Side-chain replacements in a minibinder against bacterial acyl carrier protein

The target was bacterial acyl carrier protein: MNSIQNDVRNFVAENFLFGEDPASLHNDDSFLETGIIDSTGVLELVAFIEDHYDVAVDDDELVPENLDSIDRLITFIESKLKELA

The starting binder was: SPAEQLRKQRHRLRHLIALKAFLEEILDAIESEEGGSPEDAARLRRDIAETGEKIVAAARELARLEVKFGVN

Modelled complex:
């Protein structure tokens, strides 16, 4: 069970996929290559993470390495939650 | 409260600056990719420009709030 994966996939599907098959988006797919991310989308993603997990995303963390795929998001969120523990 | 409004506006400005750099990294990757989509690159250039406009607006609003609340 990975509730973070479920949360992230649901958010992406509801906000960026718009009727596309969610199963077609793989965890290691780059948001860069699919083109689903735009300026509004990145801010919405960051706001989702901050609000849903009650964490802060710092300026230097707002980078593709942390945010450019489902897997990167899961890893990033897990690391932020460990900081709070 | 004035302190809370300033913190939120500074947070927004910092995030917009970071976002513009994030979009520029995505654009560089697309333009470096063999077979990269010109349509995606054009879309990202528009997003980067829009973000630049938002940065200017957010910086002006922050300056306005700092004057209004007597902060320097």
């Amino acid at each position: 069970m990975n509730s973070i994966q479920n949360d992230v996939r649901n958010f992406v599907a509801e906000n960026f996929l718009f009727g596309e098959d969610p199963a077609s988006l793989h965890n290691d797919d780059s948001f860069l290559e699919t083109g689903i991310i735009d300026s509004t989308g990145v801010l919405e993603l960051v706001a989702f993470i901050e609000d849903h997990y009650d964490v802060a995303v710092d300026d230097d963390e707002l980078v593709p390495e942390n945010l450019d795929s489902i897997d990167r998001l899961i890893t990033f969120i897990e690391s932020k939650l460990k900081e709070l523990a | 409260s004035p302190a809370e409004q300033l913190r939120k506006q500074r947070h927004r400005l910092r995030h917009l600056i970071a976002l513009k750099a994030f979009l520029e990294e995505i654009l560089d990757a697309i333009e470096s990719e063999e077979g990269g989509s010109p349509e995606d690159a054009a879309r990202l250039r528009r997003d980067i420009a829009e973000t630049g406009e938002k940065i200017v607006a957010a910086a002006r609003e922050l300056a306005r709030l700092e004057v209004k609340f007597g902060v320097n």

All structures and binding effects described here were predicted by computation, and none was measured.

Variant 1. The binder was altered by A29Q in its first helix, where alanine had no steady contact with the target. Its predicted grip stayed about as it was, and the starting design remained the running best. The glutamine only grazed target E33, probably too lightly for the longer, polar side chain to matter.

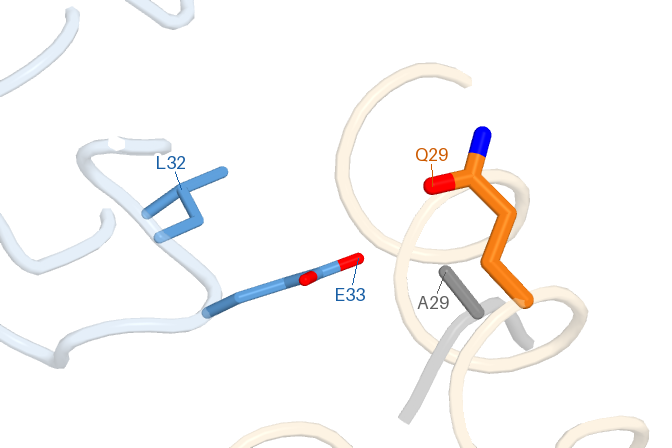
A29Q with target L32 and E33, showing the old side chain in gray, the new one in orange and the target residues in blue. Each close-up shows one of several predicted models, with close polar atoms joined by dashes; some don't hold up in repeat predictions, and the text doesn't count them.

Variant 2. T51L replaced a threonine in the binder's second helix that lightly touched target S39. Predicted binding after this replacement was sharply reduced, and threonine was kept. The variant could not be placed reliably on the target, so its contacts were unknown. The bulkier leucine may have lacked room beside S39.

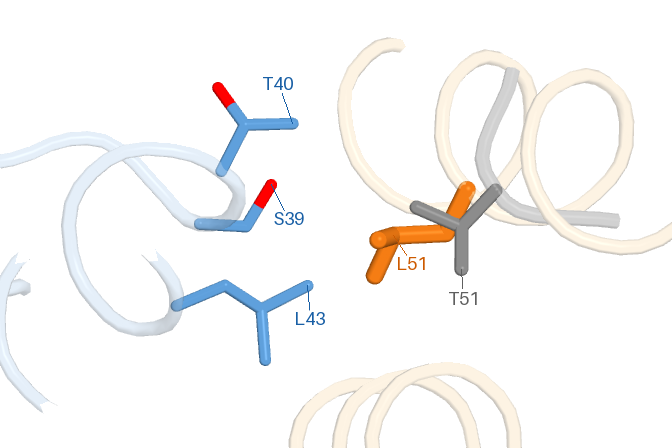
T51L with target S39, T40 and L43.

Variant 3. K54N changed a second-helix lysine that brushed target T40. In its presence, modelled binding appeared essentially unaffected, and the running best stood. The shorter, neutral asparagine made no steady contact, suggesting that the lysine's light touch contributed little in this design.

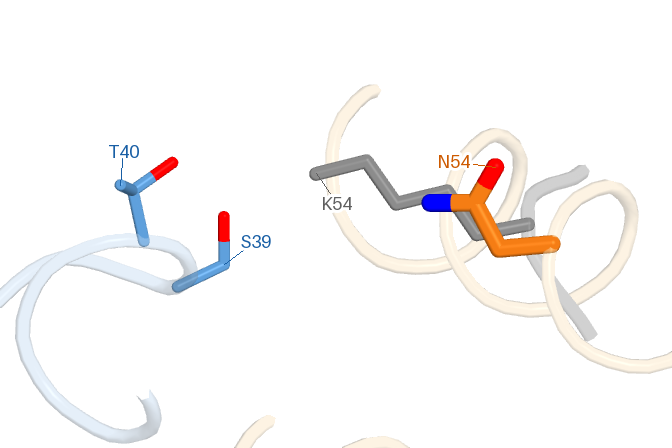
K54N with target S39 and T40.

Variant 4. L23R put arginine in place of a first-helix leucine that rested against target S39. This pushed predicted binding steeply downward, and it was not carried forward. No dependable bound arrangement emerged. A long, charged side chain is costly to bury, which may explain why it could not stand in for leucine.

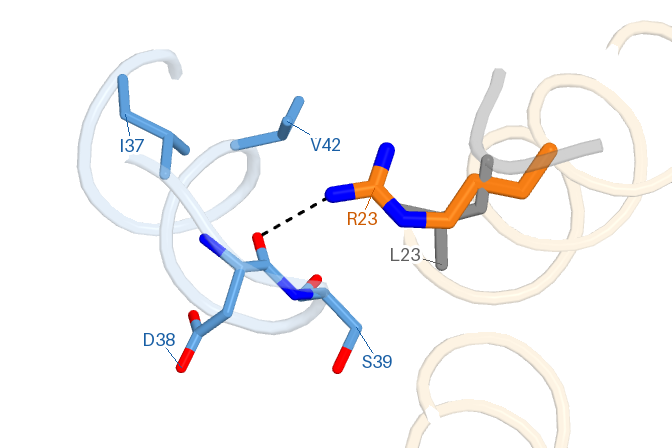
L23R with target I37, D38, S39 and V42.

Variant 5. The binder's second helix was altered by R43K, at an arginine that just reached target G35. The computed grip was left much the same, so arginine stayed. The lysine made a glancing contact with target D38 instead. Both side chains are long and positive, and either probably suited this acidic neighborhood.

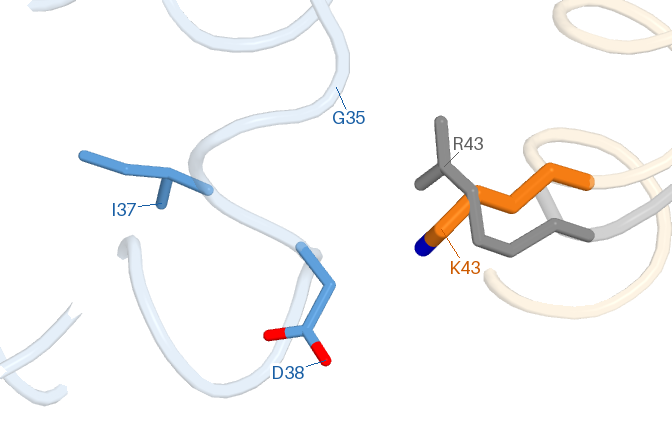
R43K with target G35, I37 and D38.

Variant 6. F22S removed a first-helix phenylalanine nestled among target V42, L62, V63, P64 and L67. Expected binding afterward was greatly reduced, and the replacement was dropped. The binder no longer had a well-defined position on the target. Small, polar serine presumably could not cover the hydrophobic patch that the ring had occupied.

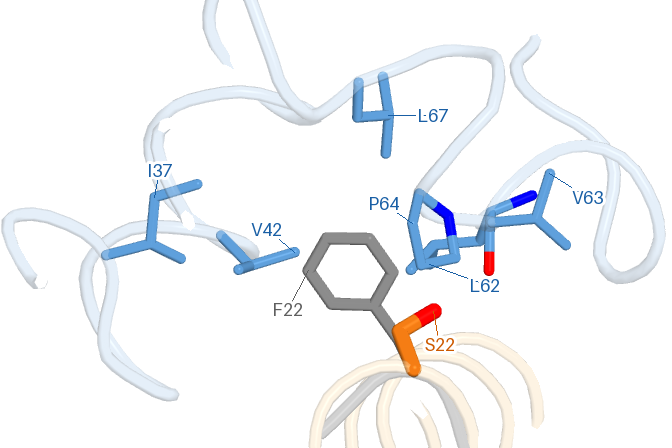
F22S laid onto the earlier design's pose, with target I37, V42, L62, V63, P64 and L67.

Variant 7. L19F introduced an aromatic ring in the first helix, where leucine lay against target S39, V42 and L43. With it, predicted binding appeared severely diminished, and the starting design was still the running best. No reliable complex was available to inspect, but the larger, flat ring may have fitted poorly into a space suited to branched leucine.

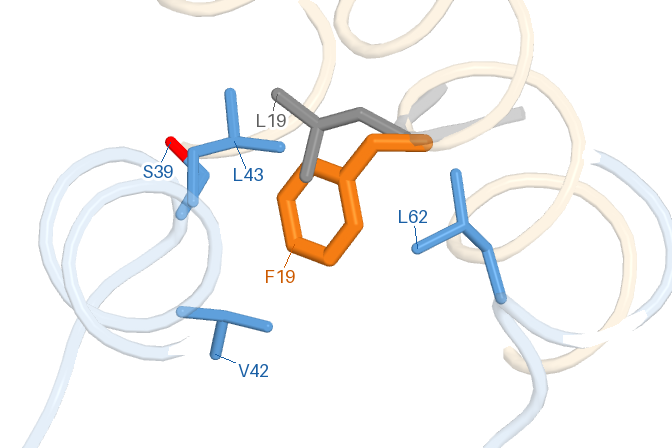
L19F with target S39, V42, L43 and L62.

Variant 8. H15M replaced a first-helix histidine that hydrogen-bonded to the backbone of target V57 and leaned on target L62. The change pushed predicted binding strongly upward, and this variant became the running best. Methionine gave up the hydrogen bond and settled against target D59 and L62. Its flexible, nonpolar chain probably followed that surface better than the polar ring did. A hydrogen bond can be worth little when its partners must give up water to form it.

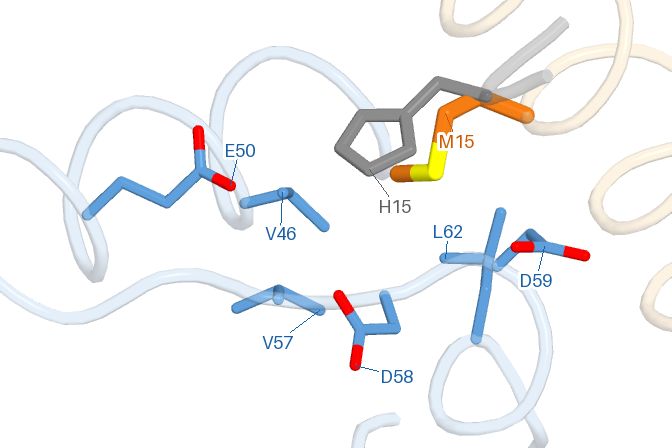
H15M with target V46, E50, V57, D58, D59 and L62.

Variant 9. The binder, now carrying M15, was altered by L13H at a first-helix position with no steady target contact. Its modelled grip was thereby tightened, and the running best now held both replacements. The histidine made no lasting contact either, although binder D47 in the second helix gained a hydrogen bond to target S39. A small shift in how the helices sat was possible, but contacts at position 13 did not explain the gain.

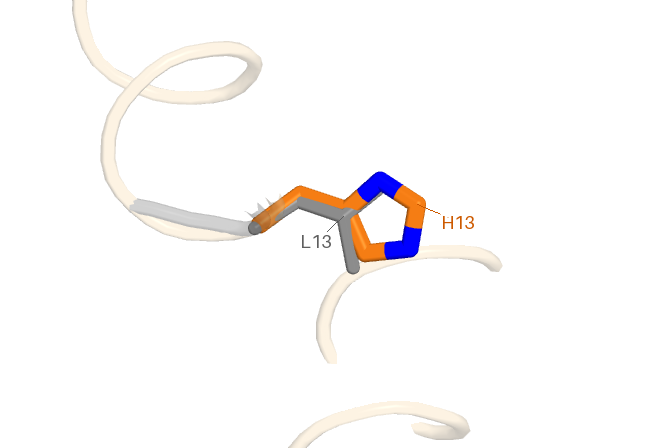
L13H, with no target residue close enough to be drawn.

Variant 10. L19Y put tyrosine in place of the first-helix leucine that met target S39, V42 and L43. Computed binding after the replacement was much reduced, so leucine was retained. As with phenylalanine, the binder could not be positioned with confidence. The shared result pointed to the ring's size or shape, more than the hydroxyl, as the likely difficulty.

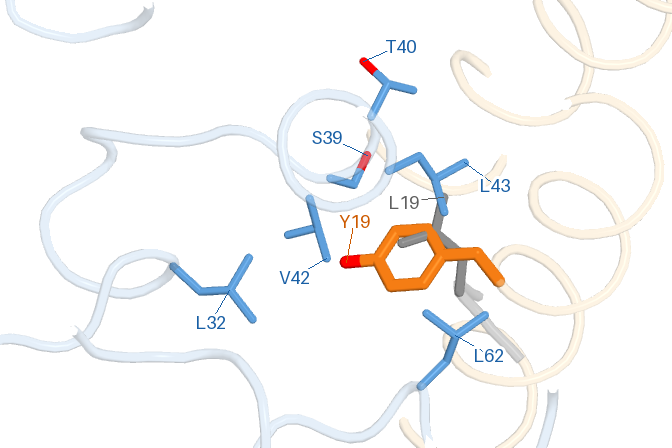
L19Y with target L32, S39, T40, V42, L43 and L62.

Variant 11. R14Y exchanged a first-helix arginine that lay along target D59 and formed a salt bridge with it. With tyrosine present, predicted binding appeared diminished, and the running best was unchanged. The ring still rested on D59 but had no positive charge to pair with it, so the missing salt bridge was the likely cost.

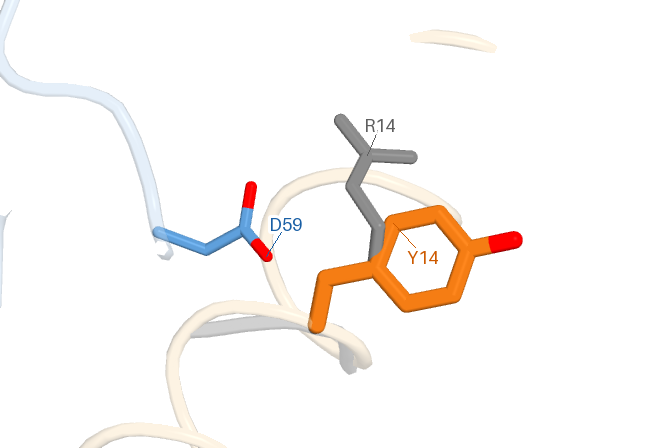
R14Y with target D59.

Variant 12. R43Q changed the second-helix arginine that, in the running best, hydrogen-bonded to the backbone of target loop residues L32 and E33. It drove modelled binding far downward and was set aside. Glutamine held no steady contact. Binder F22 and L23 also lost touch with target L32, as did binder I26 with target P64. Arginine may therefore have steadied the neighboring packing by holding the loop. Since lysine had been tolerated in the starting design, length and positive charge seemed to be the useful features.

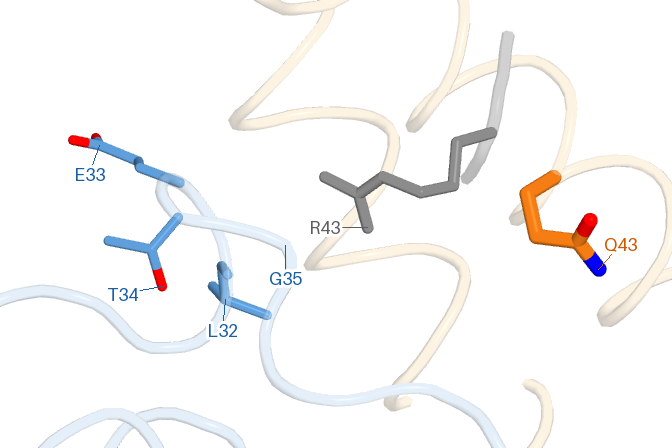
R43Q with target L32, E33, T34 and G35.

Variant 13. The binder was altered by D40K, at a second-helix aspartate that skimmed target E33. Its expected grip remained about the same, and the replacement was not adopted. Lysine lay against E33 and hydrogen-bonded to its backbone, but binder D47 lost its hydrogen bonds to the backbone and side chain of target S39. The gain and the loss may have cancelled out.

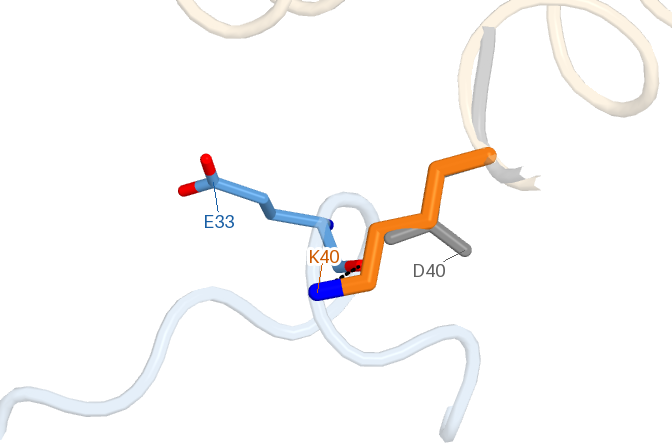
D40K with target E33.

Variant 14. L19T placed a smaller, more polar residue at the first-helix leucine that contacted target S39, V42 and L43. Predicted binding afterward was heavily reduced, and leucine again stayed. Threonine reached S39 and V42 but not L43. Elsewhere, binder M15 met target V46, binder F22 met target D68, and binder T51 hydrogen-bonded to target S39. However, binder R14 lost its salt bridge to target D59, and binder L23 left S39. Together with the aromatic variants, this suggested that the site needed a nonpolar side chain close to leucine in size and shape.

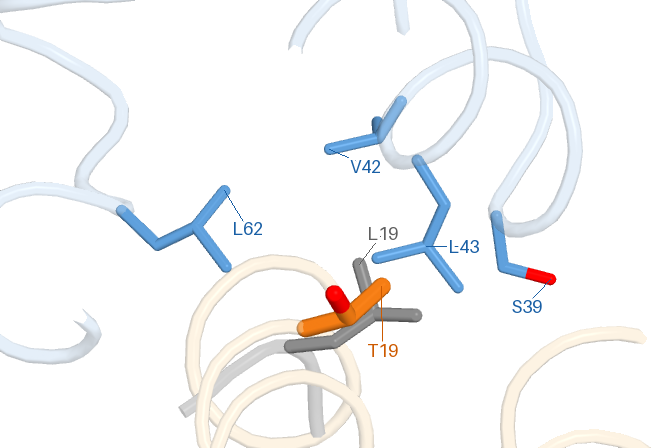
L19T with target S39, V42, L43 and L62.

Variant 15. A18L enlarged a first-helix alanine that sat against target D59 and L62. In its presence, computed binding appeared drastically diminished, and alanine was kept. The variant found no convincing placement on the target. The helix probably passed so close to the surface here that little more than a methyl group would fit.

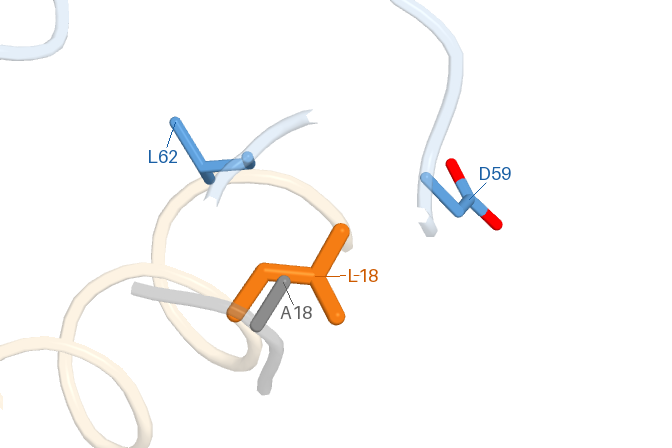
A18L with target D59 and L62.

Variant 16. F22W enlarged the first-helix ring that, in the running best, contacted target L32, V42, L62, V63, P64 and L67. This pushed predicted binding a long way down, so phenylalanine remained. Tryptophan kept most of those partners and reached target D68, but lost V42. Binder H11 gained a hydrogen bond to the backbone of target V57, and binder M15 and L16 met target L43. Meanwhile, binder A18, L23 and E25 parted from target D59, S39 and P64, respectively. Where serine had seemed too small for the patch, tryptophan was probably large enough to shift the helix.

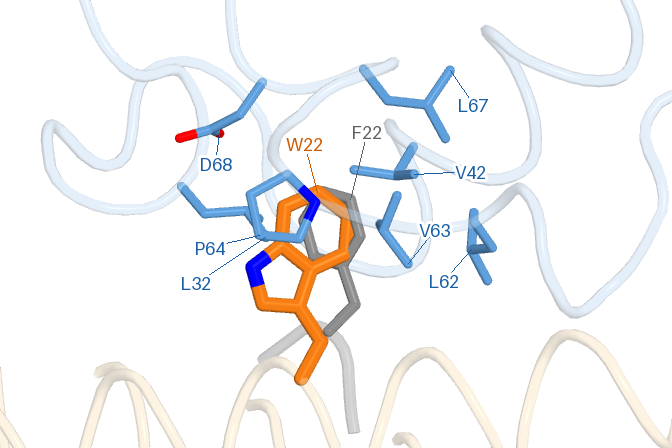
F22W with target L32, V42, L62, V63, P64, L67 and D68.

Variant 17. The binder was altered by A18W, at the first-helix alanine tucked against target D59 and L62. Its modelled grip was greatly loosened, and the running best stood. No trustworthy bound structure resulted. As with leucine at this position, crowding was the likely cause.

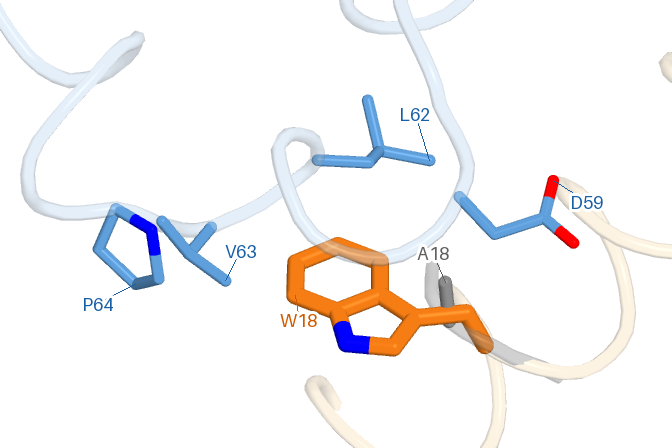
A18W with target D59, L62, V63 and P64.

Variant 18. E33R reversed the charge of a binder loop glutamate that lay near a target glutamate, also numbered E33. Predicted binding after the replacement was improved, and the variant became the running best. Binder R33 formed a salt bridge with target E33. Turning a repulsion into an attraction probably accounted for the gain.

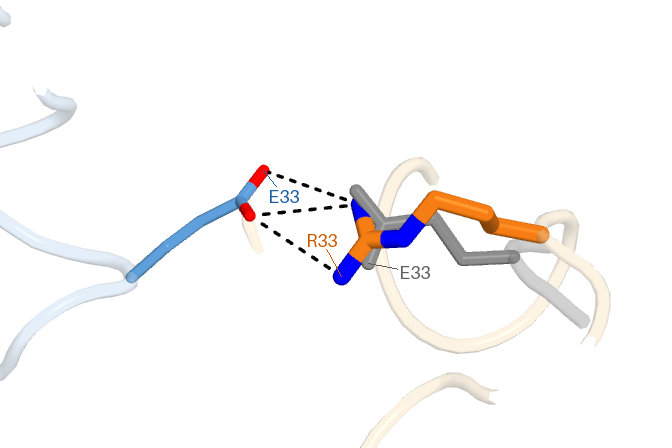
Binder E33R with target E33.

The best design overall carried L13H, H15M and E33R, and was predicted to bind far better than the starting design, with a confidently modelled interface.

Its sequence was: SPAEQLRKQRHRHRMLIALKAFLEEILDAIESREGGSPEDAARLRRDIAETGEKIVAAARELARLEVKFGVN

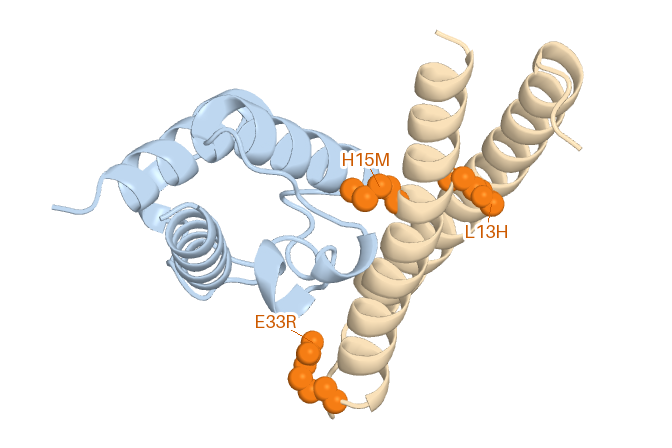
The whole final complex, with the target in pale blue, the binder in pale orange and the side chains that differ from the start as orange spheres.

Against this target, the predictions favored a closely fitted nonpolar face on the binder's first helix. Phenylalanine at 22 covered target L32, V42, L62, V63, P64 and L67, while leucine at 19 met target S39, V42, L43 and L62. Around them, the preferred side chains were flexible methionine at 15, small alanine at 18 and leucine at 23.

At the edges of that face, the predictions favored positive side chains: binder R14 paired with target D59, binder R33 paired with target E33, and binder R43 held the backbone of target L32 and E33. Histidine was preferred to leucine at binder position 13, though it made no steady contact. In the final model, binder D47 and K54 hydrogen-bonded to target S39 and T40, respectively, but no variant isolated the value of those bonds.

The changes to avoid in the binder, according to the predictions, were bulk at 18, an aromatic ring or threonine at 19, a much smaller or a larger side chain at 22, arginine at 23, leucine at 51, loss of positive charge at 14 or 43, and a negative charge at 33.